The target is a single-stranded DNA-binding protein from the Cyanobacteriota/Melainabacteria group.

Target sequence: MSSNNQIVLIGRIGNEVNETLRYVNGTAVSEVSLAVNRPGRNRDGERITDWVRCEFWDRQAEVLSQYAQKGGLISVAGALRIDSWEKDGQRRQKVFVRAHHFEFLGARQRHEEAAPAEAAA

Starting nanobody, numbered sequentially along the chain: QVQLQESGGGLVQAGGSLRLSCAASAALSSFDVWGWYRQAPGKERAAAAAANKNGKTTAADSVKGRFTISRDNAKNTVYLQMNSLKPEDTAVYYCAAFRVTGRFKEYWGQGTQVTVSS

The predicted pose of the binder on its target:
Amino acid sequence: MSSNNQIVLIGRIGNEVNETLRYVNGTAVSEVSLAVNRPGRNRDGERITDWVRCEFWDRQAEVLSQYAQKGGLISVAGALRIDSWEKDGQRRQKVFVRAHHFEFLGARQRHEEAAPAEAAA
Amino acid sequence: QVQLQESGGGLVQAGGSLRLSCAASAALSSFDVWGWYRQAPGKERAAAAAANKNGKTTAADSVKGRFTISRDNAKNTVYLQMNSLKPEDTAVYYCAAFRVTGRFKEYWGQGTQVTVSS
Repeated sequence: MSSNNQIVLIGRIGNEVNETLRYVNGTAVSEVSLAVNRPGRNRDGERITDWVRCEFWDRQAEVLSQYAQKGGLISVAGALRIDSWEKDGQRRQKVFVRAHHFEFLGARQRHEEAAPAEAAA
Repeated sequence: QVQLQESGGGLVQAGGSLRLSCAASAALSSFDVWGWYRQAPGKERAAAAAANKNGKTTAADSVKGRFTISRDNAKNTVYLQMNSLKPEDTAVYYCAAFRVTGRFKEYWGQGTQVTVSS
């Protein structure tokens, strides 16, 4: 039996994607820390932002590392992944979206430098 | 209907140099990223080098310092300068161009063979 595992997000890039580019067995991998605002505001009138780790592979990883800019608005589609391992007797987890699609929704670098990069993983 | 055409491949001795060219049927300014990819026999296609319209370039670790991507906007041509070639650089080299504003689109050439003899 197969299961359905789909995530679609719209948010703003919060990191320097080019700095995340690496190669695993010759295949490119890059990471976007995506700022996703919750609807509404907290008690202080501030927006609540969820930071979602998105992982891109191959051509998309390389293209994003070349083109993506902090503050850029993108749509990301993929599957939720939870990688687990043990180190020194402790279980570790990495939760991320394994992305298979993105679409830039607009380049608003000068007018919408909103999300702080340091909130990323 | 964008077309990309590679040229400049061929046979070269180890330690030699080649310059690949990729002519585009559309203005290079209509793309956001350009890249060169290669596929060795029995292996998956892998990135060699890429550039964006702001002049930023990257190269895979295996070719860093030996391969340089460049372009001539007036000729709508992207280049790959390959120096200090090794037998492991033997592959079909593909030119690629990408539009990432809006919907992601990718365009590929037909490939050109590069063979490096020992």

Nothing here is measured in a lab: every structure and every outcome is a computed prediction.

Round 1 makes the substitution A51S in the nanobody's CDR2, and the modelled interface improves. Serine, like alanine, only grazes the target's Q66, but the pose shifts. The binder's A46 now rests against target G26, and its T58 reaches L21 and hydrogen-bonds to E62, while its Y37 loses a hydrogen bond to E62. The gain probably comes from this repositioning, and the variant becomes the current lead.

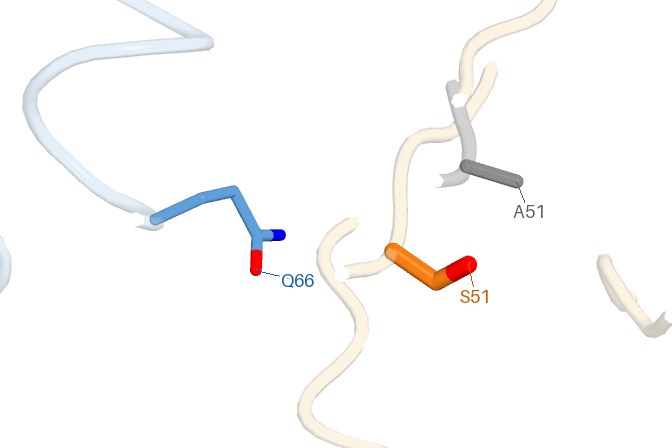
A51S beside target Q66, with the old side chain in gray, the new one in orange and the target in blue. These views use one predicted model apiece and draw its polar contacts as dashes; a bond that most other predictions lack is treated as absent in the text.

Round 2 tries V100T in CDR3, and the modelled interface deteriorates sharply. The valine sits against a hydrophobic patch formed by the target's V63, Y67, F102 and F104. With threonine, no reliable pose is found. The two side chains are nearly the same shape, so the likely problem is a hydroxyl where the patch suits a methyl.

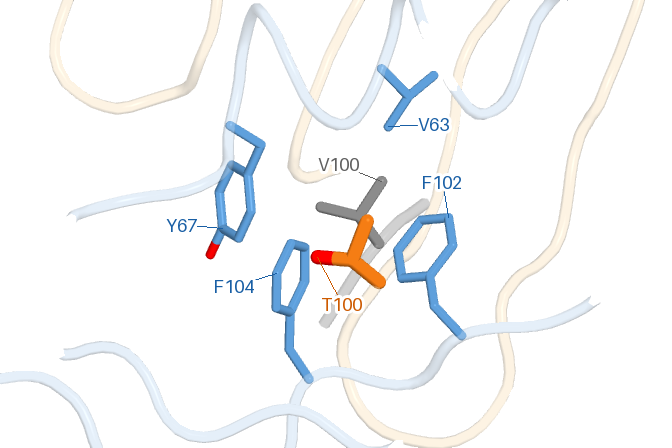
V100T with target V63, Y67, F102 and F104.

Round 3 combines F98L, G102R and K105R in CDR3, bringing a large deterioration and no dependable pose. In the lead, F98 lies against target R59 and V63, G102 skims target E103 and F104, and K105 has no lasting contact. Losing the aromatic ring or crowding the glycine's position could each do harm, but the effects cannot be separated.

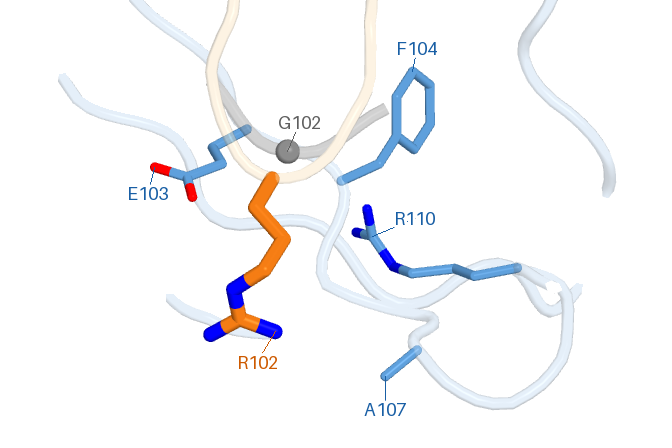
G102R laid onto the earlier pose, with target E103, F104, A107 and R110.

With D32S in CDR1 and V100A and T101L in CDR3, round 4 makes the modelled interface worse. The pose shifts and the binder's N52 settles against target Q66. Position 32 still leans on target Y67, and position 101 still brushes it. A100 keeps target Y67 and F104 but no longer reaches V63 or F102. An underfilled patch is a plausible cause, though the other substitutions may contribute.

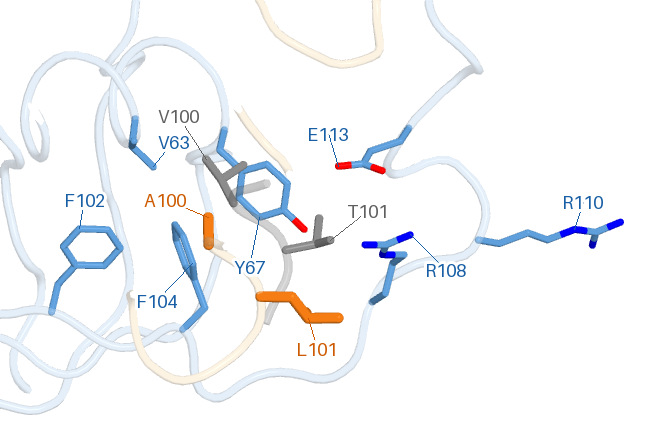
V100A and T101L with target V63, Y67, F102, F104, R108, R110 and E113.

Round 5 tests S51Y, and the modelled interface deteriorates. Tyrosine makes no more of target Q66 than serine does, and the pose moves. The binder gains contact from V33 to Y67 and hydrogen bonds from Y37 to E62 and from the K56 backbone to Q66. It loses A46 against G26, T58 against L21 and a backbone hydrogen bond from A50 to Q66. Position 51 seems to influence how the nanobody sits, with a bulky ring undoing part of the arrangement that serine brings.

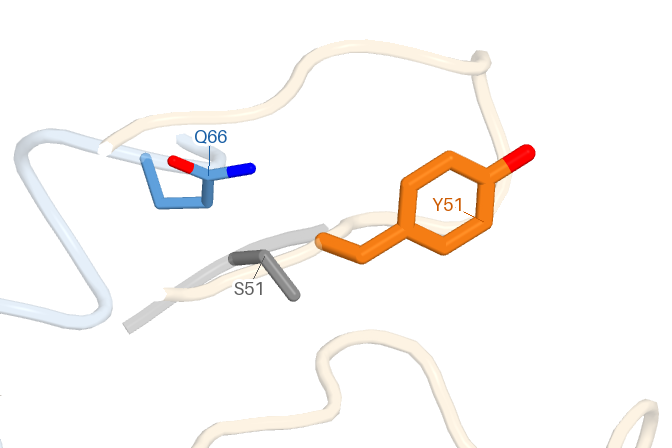
S51Y beside target Q66.

In round 6, T58L in CDR2 joins G102R and F104Y in CDR3, and the modelled interface deteriorates severely, leaving no credible pose. Leucine cannot make the hydrogen bonds that T58 forms with target E62 and Q66. The binder's F104, which lies against target Q60, V63 and F102, acquires a hydroxyl in a largely nonpolar setting. G102R has now appeared in two heavy losses, but never alone, so it is only a suspect.

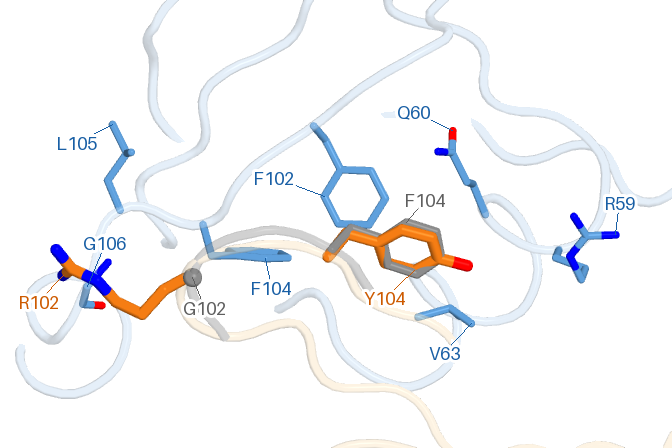
F104Y and G102R with target R59, Q60, V63, F102, F104, L105 and G106.

Y107N, the CDR3 substitution of round 7, also causes a steep deterioration. The tyrosine has no persistent contact with the target, yet without it the model cannot place the nanobody reliably. The contacts do not explain this, although the ring may support the loop's shape.

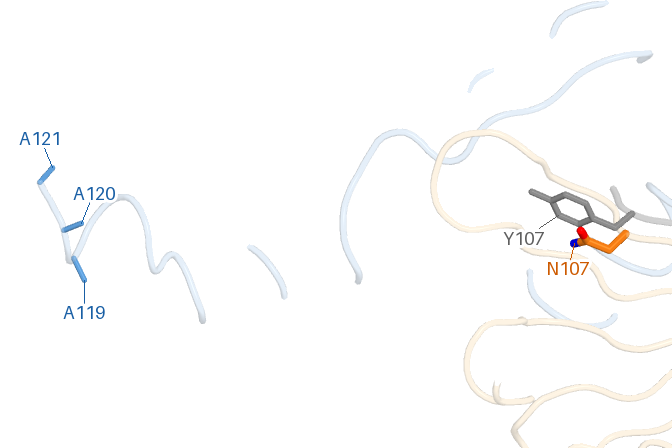
Y107N with target A119, A120 and A121.

Round 8 makes D32N, and the modelled interface gets worse. Asparagine rests on target Y67 just as aspartate does, but the binder's V100 loses touch with target V63. Removing the negative charge may subtly rearrange the neighbouring loops and loosen their fit on the hydrophobic patch.

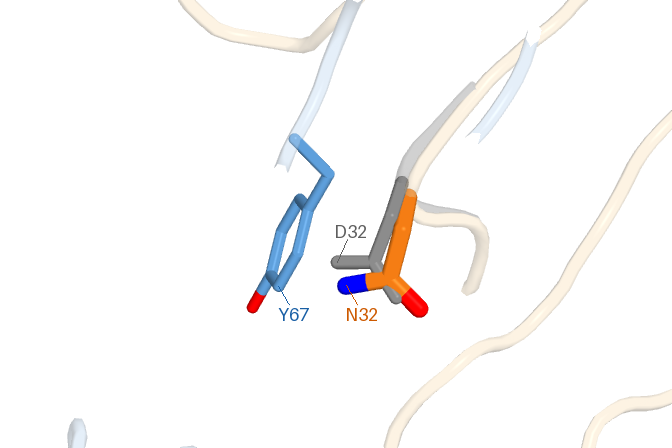
D32N beside target Y67.

Round 9 brings together V100L, T101R and E106S in CDR3, and the modelled interface deteriorates greatly. No trustworthy pose remains. Leucine changes the shape presented to the hydrophobic patch, arginine replaces a threonine that only grazes target Y67 and R110, and serine removes the salt bridge from E106 to target R59. This round alone cannot say which matters most.

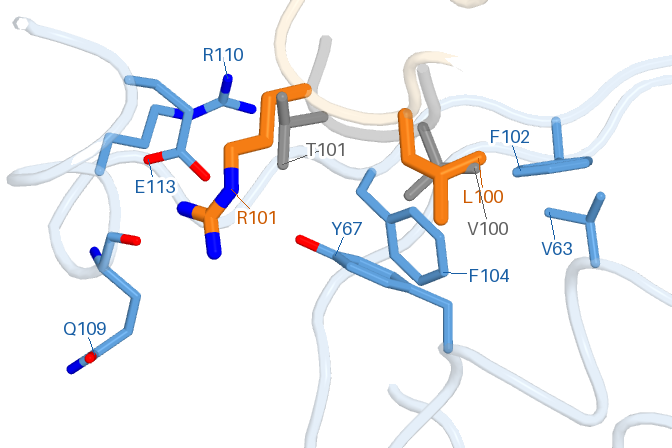
V100L and T101R laid onto the earlier pose, with target V63, Y67, F102, F104, Q109, R110 and E113.

Round 10 takes T101R by itself, and the modelled interface improves. Arginine makes real contact with target Y67, plausibly because its long side chain can lie along the ring. Elsewhere, the binder's N52 gains contact with Q66 and its F104 loses Q60. This variant becomes the current lead, and suspicion for round 9 moves to V100L, E106S or both. A helpful substitution can be hidden by its companions.

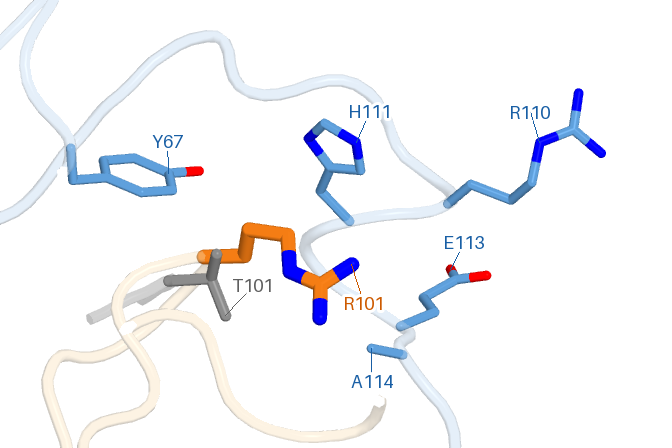
T101R with target Y67, R110, H111, E113 and A114.

Round 11 introduces V33S in CDR1, and a large deterioration follows. The valine nestles against V63 and Q66 on a target helix, whereas the serine variant has no convincing pose. A smaller, polar side chain probably leaves that surface poorly covered.

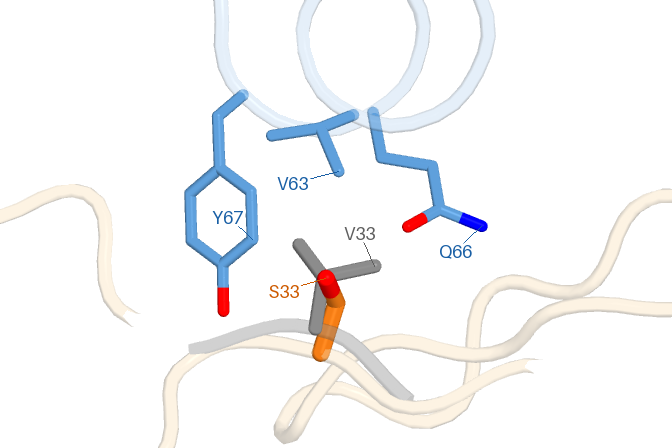
V33S with target V63, Q66 and Y67.

With V100F in round 12, the modelled interface again deteriorates sharply and the pose becomes uncertain. Phenylalanine is hydrophobic, but probably too large for the space among target V63, Y67, F102 and F104. Taken with the threonine, alanine and leucine variants, this suggests that the site selects for both nonpolar character and valine's compact, branched shape.

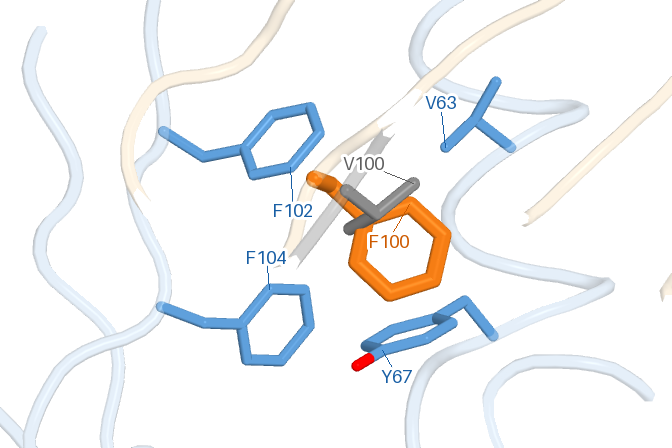
V100F laid onto the earlier pose, with target V63, Y67, F102 and F104.

Round 13 tests E106I, which leaves the modelled interface far worse, with no reliable pose. The glutamate both lies against target R59 and pairs with its positive charge. Isoleucine could offer contact but cannot form the salt bridge, so the charge pair looks important, consistent with the E106S variant in round 9.

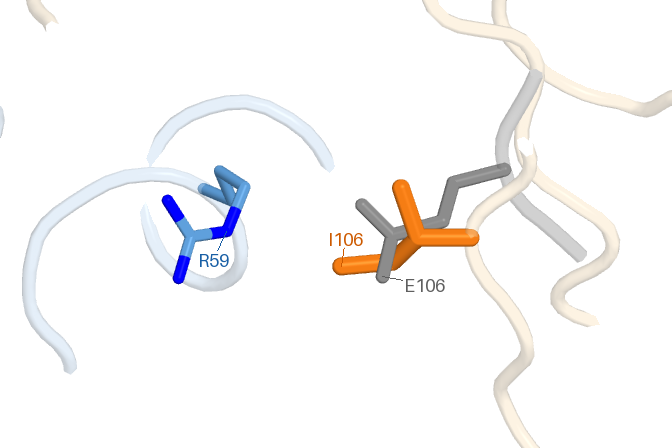
E106I beside target R59.

R99N in CDR3 follows in round 14, and the modelled interface deteriorates heavily. R99 holds no steady contact with the target, so the contacts offer no reason why the asparagine variant lacks a dependable pose. Like Y107, the arginine may help organize the loop.

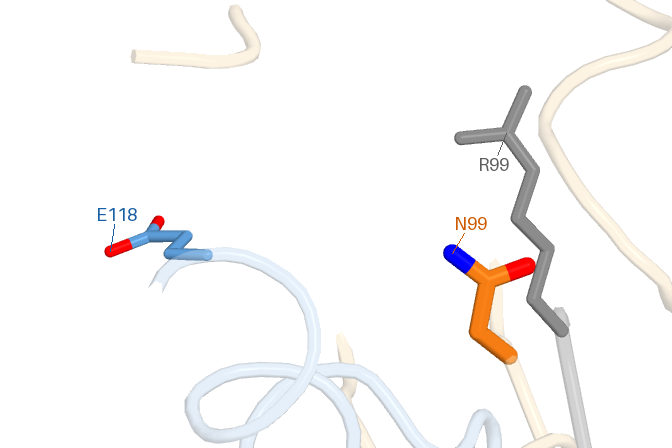
R99N with target E118.

Round 15 combines N54E in CDR2 with F98Y and R101Q in CDR3, and the modelled interface improves. Y98 keeps the ring's contacts with target R59 and V63. E54 brushes target A114, where asparagine had no lasting partner, and Q101 touches Y67 more lightly than arginine did. As the pose shifts, the binder's Y37 regains contact and a hydrogen bond with E62, while its K56 loses a hydrogen bond to the S65 backbone. No single substitution can take the credit, and all three pass into the current lead.

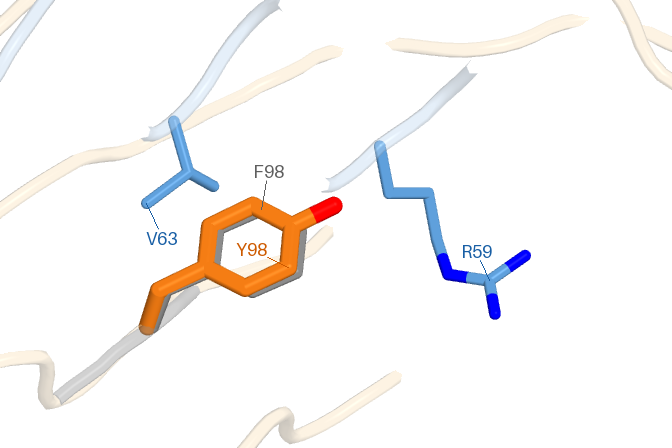
F98Y with target R59 and V63, the old binder laid onto the new pose.

Round 16 makes S51Y and K53N in CDR2 along with Y98S, and the modelled interface deteriorates drastically, with no credible pose. S51Y is already unfavorable alone in round 5. Here the binder also gives up the lysine that rests against target E113 and the ring that covers R59 and V63, so any or all of the three may be responsible.

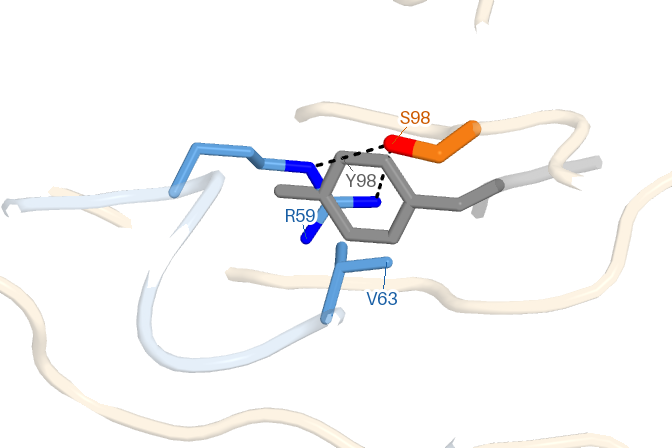
Y98S with target R59 and V63.

The best design is the lead from round 15, which differs from the start by A51S, N54E, F98Y and T101Q. Its modelled interface is much better than the starting one, though it is predicted with only moderate confidence.

Final sequence: QVQLQESGGGLVQAGGSLRLSCAASAALSSFDVWGWYRQAPGKERAAAAASNKEGKTTAADSVKGRFTISRDNAKNTVYLQMNSLKPEDTAVYYCAAYRVQGRFKEYWGQGTQVTVSS

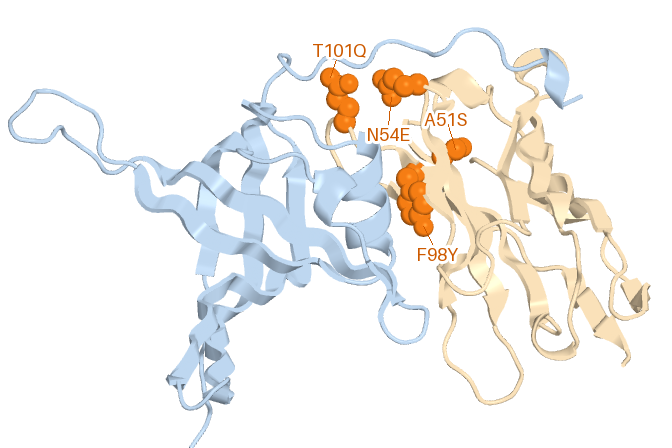
The final complex, with the target in pale blue, the binder in pale orange and the side chains that differ from the start as orange spheres.

Against this target, the predictions favor a binder that covers the helical face carrying R59, E62, V63, Q66 and Y67, together with the strand residues F102 and F104. The hydrophobic part suits compact valines at binder positions 33 and 100, with the binder's F104 alongside and D32 against Y67. Target R59 suits a negative partner at 106, flanked by an aromatic ring at 98 and the framework's Y37 and W108. The binder's N52 and T58 supply hydrogen bonds to Q66, and its Y37 supplies one to E62.

The predictions also favor serine at binder position 51 and a long polar side chain at 101, where arginine helps alone and glutamine is supported only in combination. They argue against making position 100 polar or changing its size, putting serine at 33 or a bulky ring at 51, and removing the charge at 32 or 106. They also favor keeping the binder's R99 and Y107, which appear to matter even without a steady contact with the target.